Design review of a minibinder against bacterial MoaD

Target, the molybdenum cofactor biosynthesis protein MoaD: MEIKVRLFATLREGRGKELMISLDDHPTTQMIIDQLNIKKEDVAILLINGRDGALDRVLEKTDVVSLFPPVGGG

Starting binder, 79 residues: SQEEVDEAVIKEARIALIIAKIAKQEPDEDILEILRELYERFKKLAKKVKNKKLKKLARKLSKYIVKVYIEVKEELEEQ

Computed backbone of the complex, before any changes:
């Protein structure tokens, strides 16, 4: 099953803006960030189809995952 | 239910503020689409919510999202 993943800001470094990630049955965003070598603490916002999602939600082939990193408070 | 609408306003407000901050720091075309979607959701939420404080918040965030969208779009056009 392939899942579309959109990365933003510093998460794009070395990875690109948009990826298709191949996963086994019952894929989750946790599996996606593991495969991309992205740490959980480096994801401030997780959107699934434009809405707030959970790392352990089982994804479907039509889902689009968007990942945003923490930003400096400054 | 009204409880669900109230919760949606609060949750989406947090998301909107974080995404707006990222958009201003790292302008790109993909985040403009996300800002547009947030704006449309806040317009719908502002119509549904009955709590006066949350309705005011939804309207305020809707205007803020438009301001950020325009700023980011202008930045991208100048590049």
């Amino acid at each position: 099953m392939e899942i579309k993943v959109r990365l933003f800001a510093t998460l794009r470094e070395g990875r690109g803006k948009e990826l298709m990630i191949s996963l086994d049955d019952h894929p989750t965003t946790q599996m996606i960030i593991d495969q991309l070598n992205i740490k959980k603490e480096d994801v401030a916002i997780l959107l699934i189809n434009g809405r707030d999602g959970a790392l352990d939600r089982v994804l479907e082939k039509t889902d689009v995952v968007s990942l945003f990193p923490p930003v400096g408070g400054g | 239910s009204q409880e669900e609408v109230d919760e949606a306003v609060i949750k989406e407000a947090r998301i909107a503020l974080i995404i707006a901050k990222i958009a201003k720091q790292e302008p790109d075309e993909d985040i403009l689409e996300i800002l547009r979607e947030l704006y449309e959701r806040f317009k719908k939420l502002a119509k549904k919510v009955k709590n006066k404080k949350l309705k005011k918040l939804a309207r305020k965030l809707s205007k803020y999202i438009v301001k950020v969208y325009i700023e980011v779009k202008e930045e991208l056009e100048e590049q």

The target site includes hydrophobic strand residues Phe8, Ile45, Leu47 and Phe68, with Arg6, Arg12 and the Asn49 to Asp52 loop nearby. The binder meets it with helices 1 and 2 and their connecting loop. All structures and binding outcomes here are computed, not measured. Every swap is in the binder, made on the best design so far.

1. With lysine in place of Glu26 and glycine in place of Ile31, the binder is expected to bind far less tightly. Originally, loop residue Glu26 touches the target's Ala9, and Ile31 in helix 2 covers the target's Phe8 and Phe68. The variant has no reliable docked position. Glycine removes hydrophobic bulk and may loosen the helix, but either swap could be responsible.

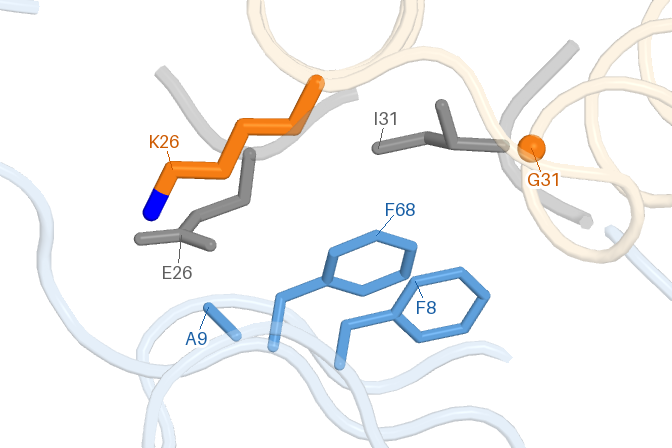
Glycine in place of Ile31 and lysine in place of Glu26 by the target's Phe8, Ala9 and Phe68, with old side chains gray, new ones orange and target residues blue. In every panel, a dashed line is a polar contact in that particular model; a bond that most other predictions lack is treated as absent in the text.

2. The variant with serine in place of Asp30 and threonine in place of Arg41 performs far better than the starting design in prediction. Both sit in helix 2. Serine keeps the contact with the target's Phe8. Threonine keeps the hydrogen bond to the target's Gly50 backbone and rests against its Arg51, where arginine brought like charges together. Relieving that repulsion plausibly helps, though neither swap is isolated. Both carry forward.

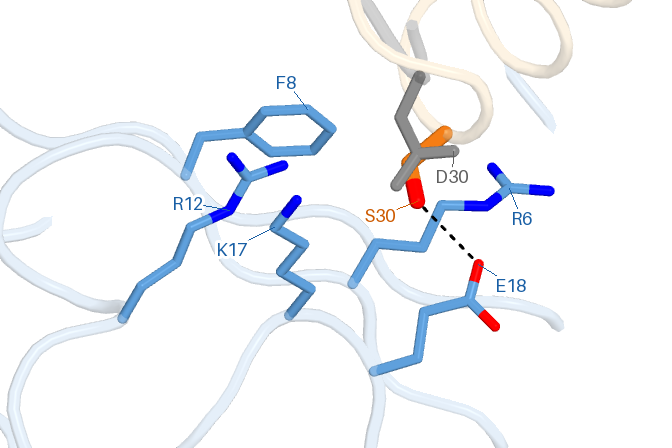
Serine in place of Asp30, with the target's Arg6, Phe8 and Glu18.

3. I'd call glutamine in place of Glu33 a predicted loser for binding. This helix 2 glutamate forms a salt bridge with the target's Arg6, though it lies near the target's Glu18. Glutamine hydrogen-bonds to the target's Lys4 and Arg6 instead, which in this setting apparently falls short of the charge pair.

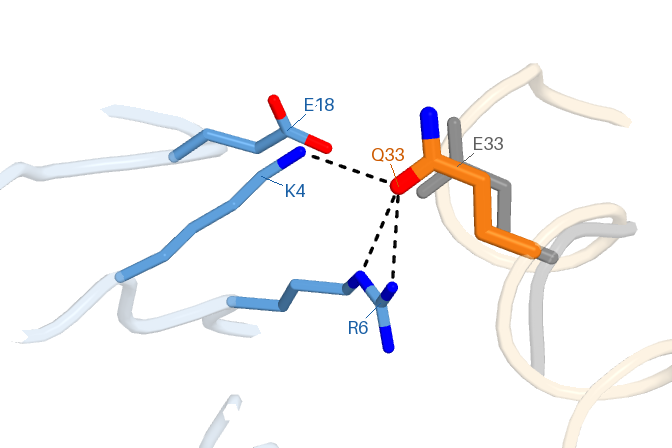
Glutamine in place of Glu33, with the target's Lys4, Arg6 and Glu18.

4. Carrying lysine in place of Glu37 and methionine in place of Leu38, the binder falls far behind the best design so far in modelled binding. From helix 2, Glu37 pairs with the target's Arg6, touches its Asn49 and hydrogen-bonds to its Gly50 backbone. Lysine only grazes that loop, and methionine loses leucine's faint touch there. The charge reversal is the likelier cause.

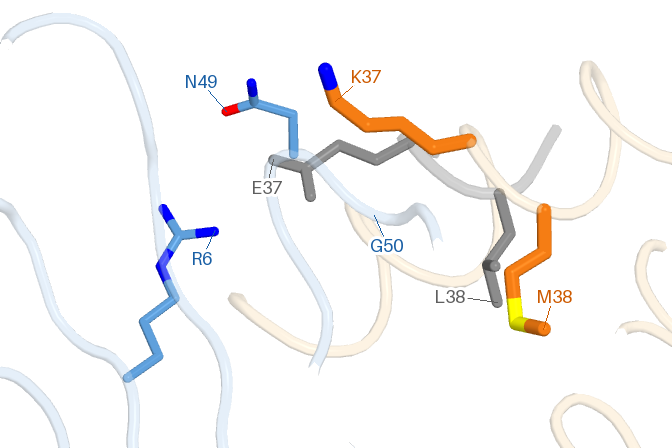
Lysine in place of Glu37 and methionine in place of Leu38, with the target's Arg6, Asn49 and Gly50.

5. With arginine in place of Ile15 and leucine in place of Thr41, predicted recognition of the target is much poorer. In helix 1, arginine gains a salt bridge with the target's Asp52 but trades isoleucine's contact with the target's Leu47 for its Ile45. Leucine loses threonine's hold on the target's Gly50 and Arg51. A charge beside hydrophobic residues and a lost hydrogen bond could both hurt.

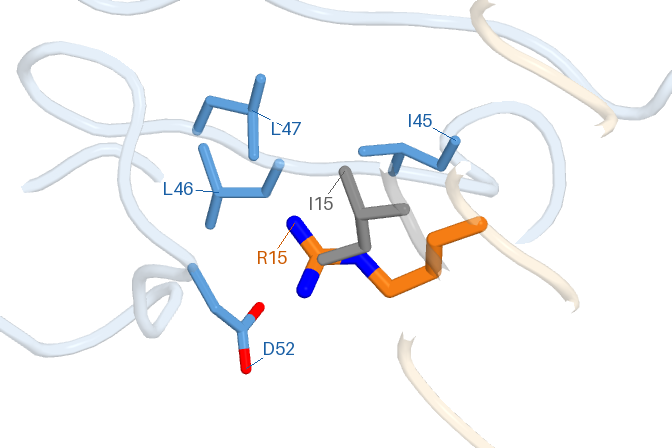
Arginine in place of Ile15, with the target's Ile45, Leu47 and Asp52.

6. With glutamine in place of Ser30, computed binding comes out stronger than for the best design so far. Serine touches only the target's Phe8, while the longer glutamine also lies against its Arg6. The extra reach probably helps, and Gln30 carries forward.

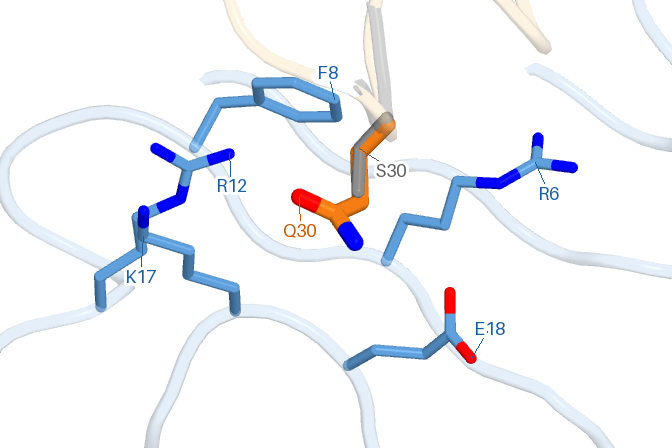
Glutamine in place of Ser30, with the target's Arg6 and Phe8.

7. With aspartate in place of Leu45, the binder is expected to bind much less tightly. This helix 2 leucine only brushes the target's Arg51. Aspartate forms a salt bridge with it, but the binder's Glu12 loses its hydrogen bond to the target's Asp52 backbone. That rearrangement, or aspartate's poor fit in helices, may outweigh the new pair.

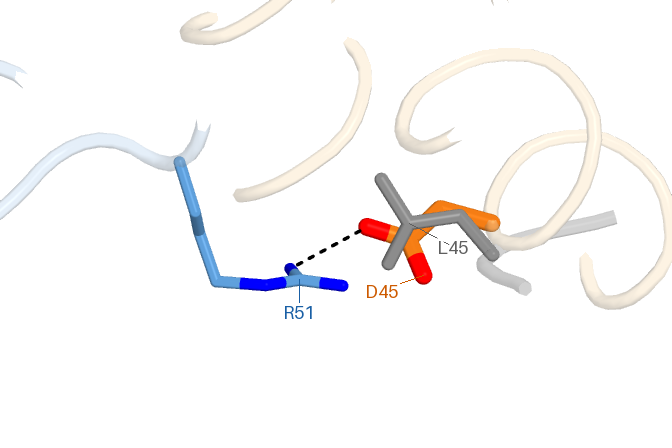
Aspartate in place of Leu45, with the target's Arg51.

8. Glutamine in place of Glu33, now alongside Gln30, is predicted to perform on par with the best design so far. The salt bridge to the target's Arg6 again becomes a hydrogen bond. Perhaps the charge matters less once Gln30 also touches that arginine. Glu33 stays.

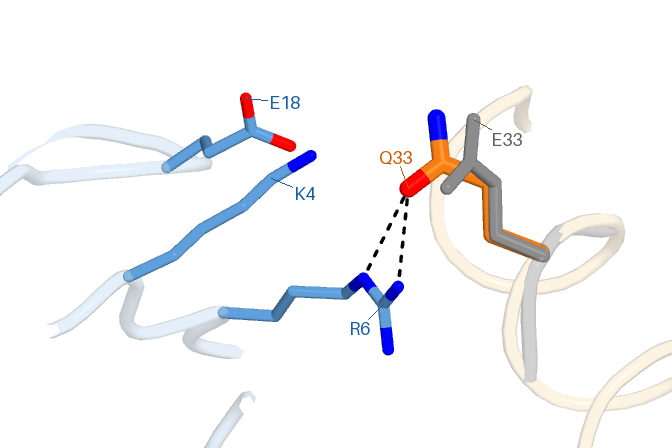
Glutamine in place of Glu33, with the target's Lys4, Arg6 and Glu18.

9. I'd call glutamine in place of Ala8 with histidine in place of Ile15 a heavy loser for predicted binding. In helix 1, glutamine loses alanine's slight contact with the target's Arg51, and histidine moves from the target's Leu47 to its Ile45. The whole binder shifts. Like the arginine result, this suggests that position 15 prefers an aliphatic side chain, though neither swap is tested alone.

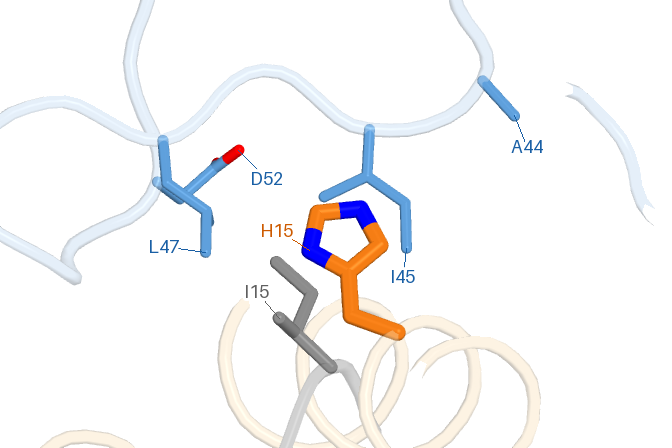
Histidine in place of Ile15, with the target's Ile45, Leu47 and Asp52.

10. Carrying lysine in place of Ile18, the binder roughly matches the best design so far in modelled binding. Both side chains lean from helix 1 onto the target's Ile45, so lysine's hydrocarbon stem seems to suffice. Ile18 stays.

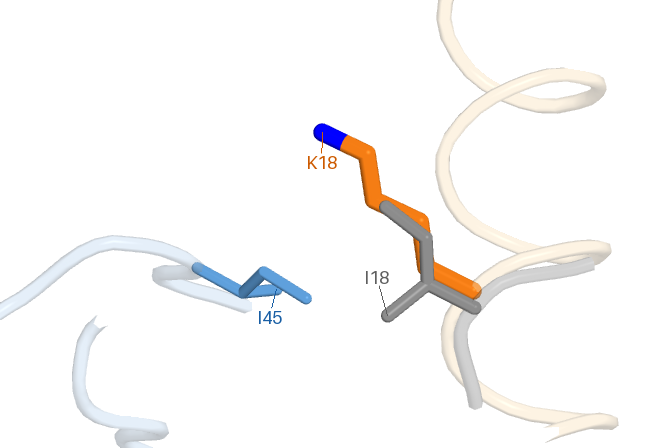
Lysine in place of Ile18, with the target's Ile45.

11. With leucine in place of Ile19, predicted recognition is far poorer. Both isomers touch the target's Phe68 from helix 1, so the local contact does not explain it. Elsewhere, the binder's Gln30 leaves the target's Arg6, and its Thr41 loses the hydrogen bond to the target's Gly50. Different branching may alter how the helices sit.

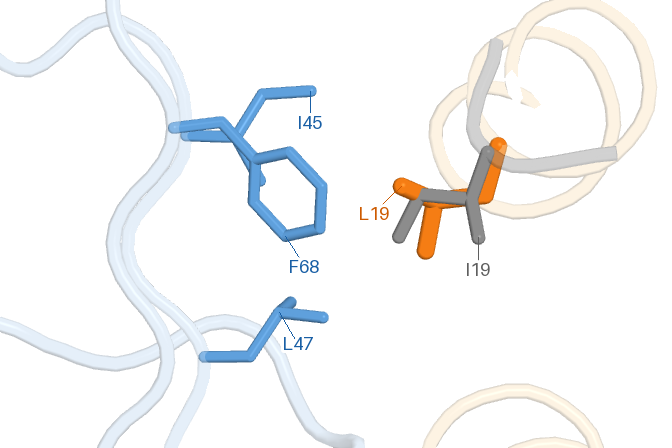
Leucine in place of Ile19, with the target's Ile45, Leu47 and Phe68.

12. With phenylalanine in place of Ile22, computed binding comes out stronger. From helix 1, isoleucine reaches only the target's Phe68, while the ring also meets its Phe8. A larger aromatic face likely covers this pair better. Phe22 carries forward.

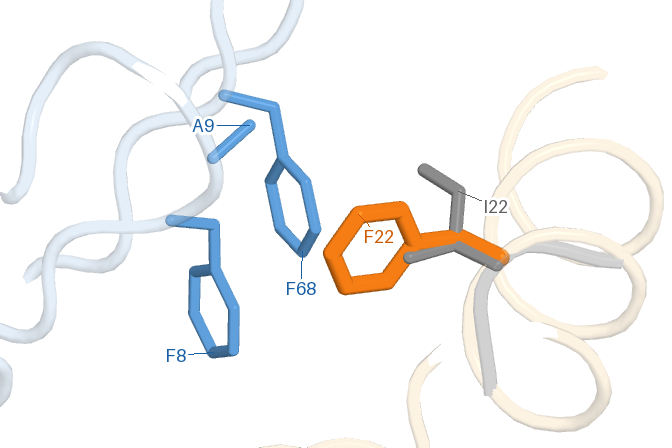
Phenylalanine in place of Ile22, with the target's Phe8 and Phe68.

13. With valine in place of Phe22, the binder is expected to bind far less tightly. Valine loses the target's Phe8 and hardly reaches its Phe68. Taken with the isoleucine comparison, this suggests that the position rewards hydrophobic bulk.

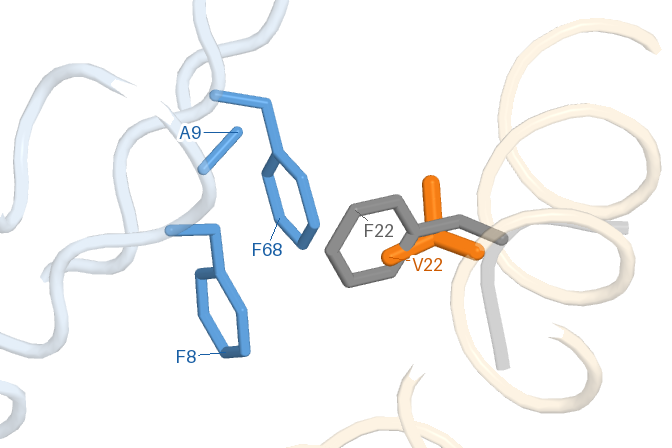
Valine in place of Phe22, with the target's Phe8 and Phe68.

14. The variant with asparagine in place of Ala8 and lysine in place of Glu12 performs far worse in prediction. Before the swaps, both helix 1 residues touch the target's Arg51, alanine only faintly, and Glu12 hydrogen-bonds to the target's Asp52 backbone. Afterwards, no dependable binding mode emerges. Lysine may repel the arginine, though asparagine could contribute.

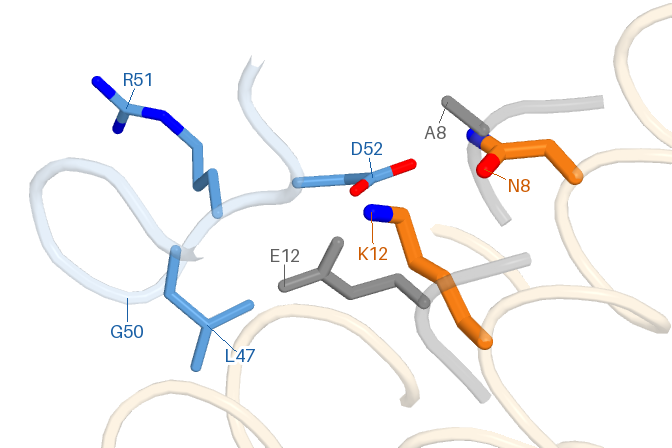
Lysine in place of Glu12 and asparagine in place of Ala8, with the target's Gly50, Arg51 and Asp52.

15. I'd call valine in place of Ile34 a predicted winner for binding. In helix 2, valine keeps the target's Phe8 and Phe68 but gives up its Arg6 and Ser66, while the binder's Gln30 gains the target's Lys17. The contacts do not clearly explain the gain; a smaller side chain may seat more easily. Val34 carries forward.

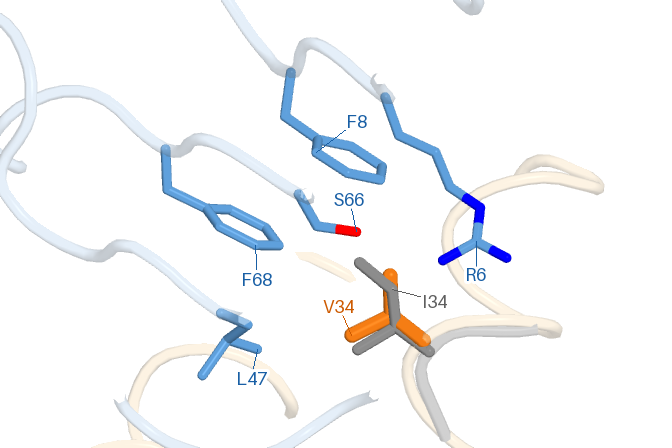
Valine in place of Ile34, with the target's Arg6, Phe8, Ser66 and Phe68.

16. Carrying glutamine in place of Glu12 and serine in place of Gln30, the binder about equals the best design so far in modelled binding. Gln12 leaves the target's Arg51 but hydrogen-bonds to its Gly50 and Asp52 backbones. Ser30 keeps the target's Phe8 and trades its Arg6 and Lys17 for a hydrogen bond to its Glu18. Gains and losses may cancel, and neither swap is kept.

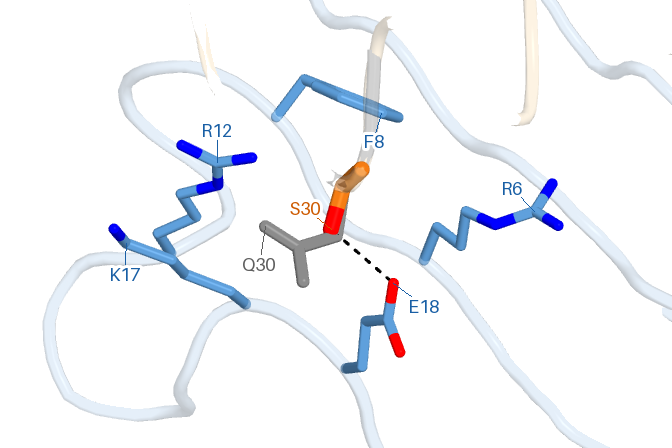
Serine in place of Gln30, with the target's Arg6, Phe8, Lys17 and Glu18.

17. With leucine in place of Asp28, predicted recognition is much poorer. This loop aspartate forms a salt bridge with the target's Arg12, which leucine scarcely touches. The binder's Glu26 takes over the pairing, apparently without compensating. Aspartate may also help shape the loop.

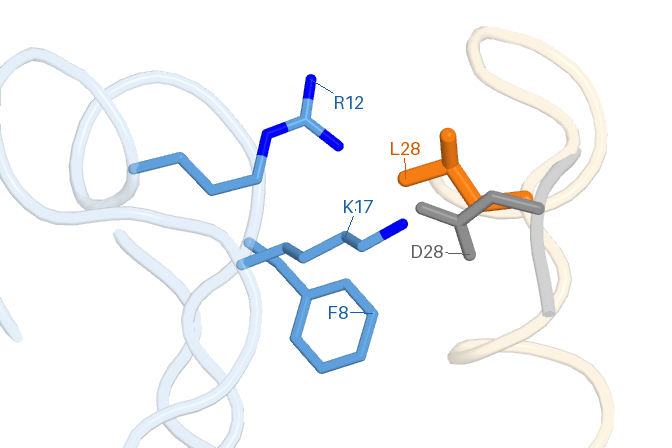
Leucine in place of Asp28, with the target's Phe8, Arg12 and Lys17.

The best design overall is variant 15, which combines Phe22, Gln30, Val34 and Thr41. Its interface is confidently modelled, and it is predicted to bind far better than the starting design.

Final binder: SQEEVDEAVIKEARIALIIAKFAKQEPDEQILEVLRELYETFKKLAKKVKNKKLKKLARKLSKYIVKVYIEVKEELEEQ

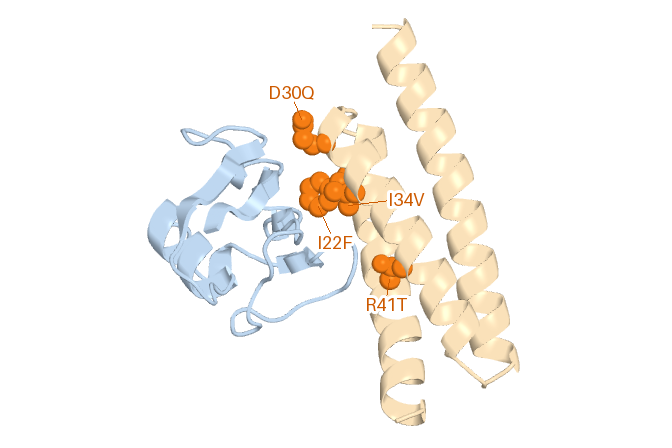
The final complex, with the target pale blue, the binder pale orange and side chains that differ from the start as orange spheres.

The predictions favor a closely fitted hydrophobic center. Binder Ile15 and Ile19 cover the target's Ile45 and Leu47, while Ile19, Phe22, Ile31 and Val34 gather on its Phe68, the last two also on its Phe8. Position 22 does best with a large ring, 34 with compact valine and 19 with isoleucine over leucine. Position 18 tolerates lysine.

Around that center, they favor acidic Asp28 and Glu37 opposite the target's Arg12 and Arg6, with Lys11 opposite its Asp52. Binder positions 12 and 41 suit hydrogen bonders for the target's Gly50 to Asp52 backbone, and position 30 suits a neutral polar residue. The charge on Glu33 matters only in some settings.

The models discourage shrinking position 22, replacing Asp28 with leucine or putting aspartate at 45, despite the salt bridge it forms. On evidence from paired swaps only, they also discourage glycine at 31, polar residues at 15 and positive charges at 12, 37 or 41, near the target's arginines.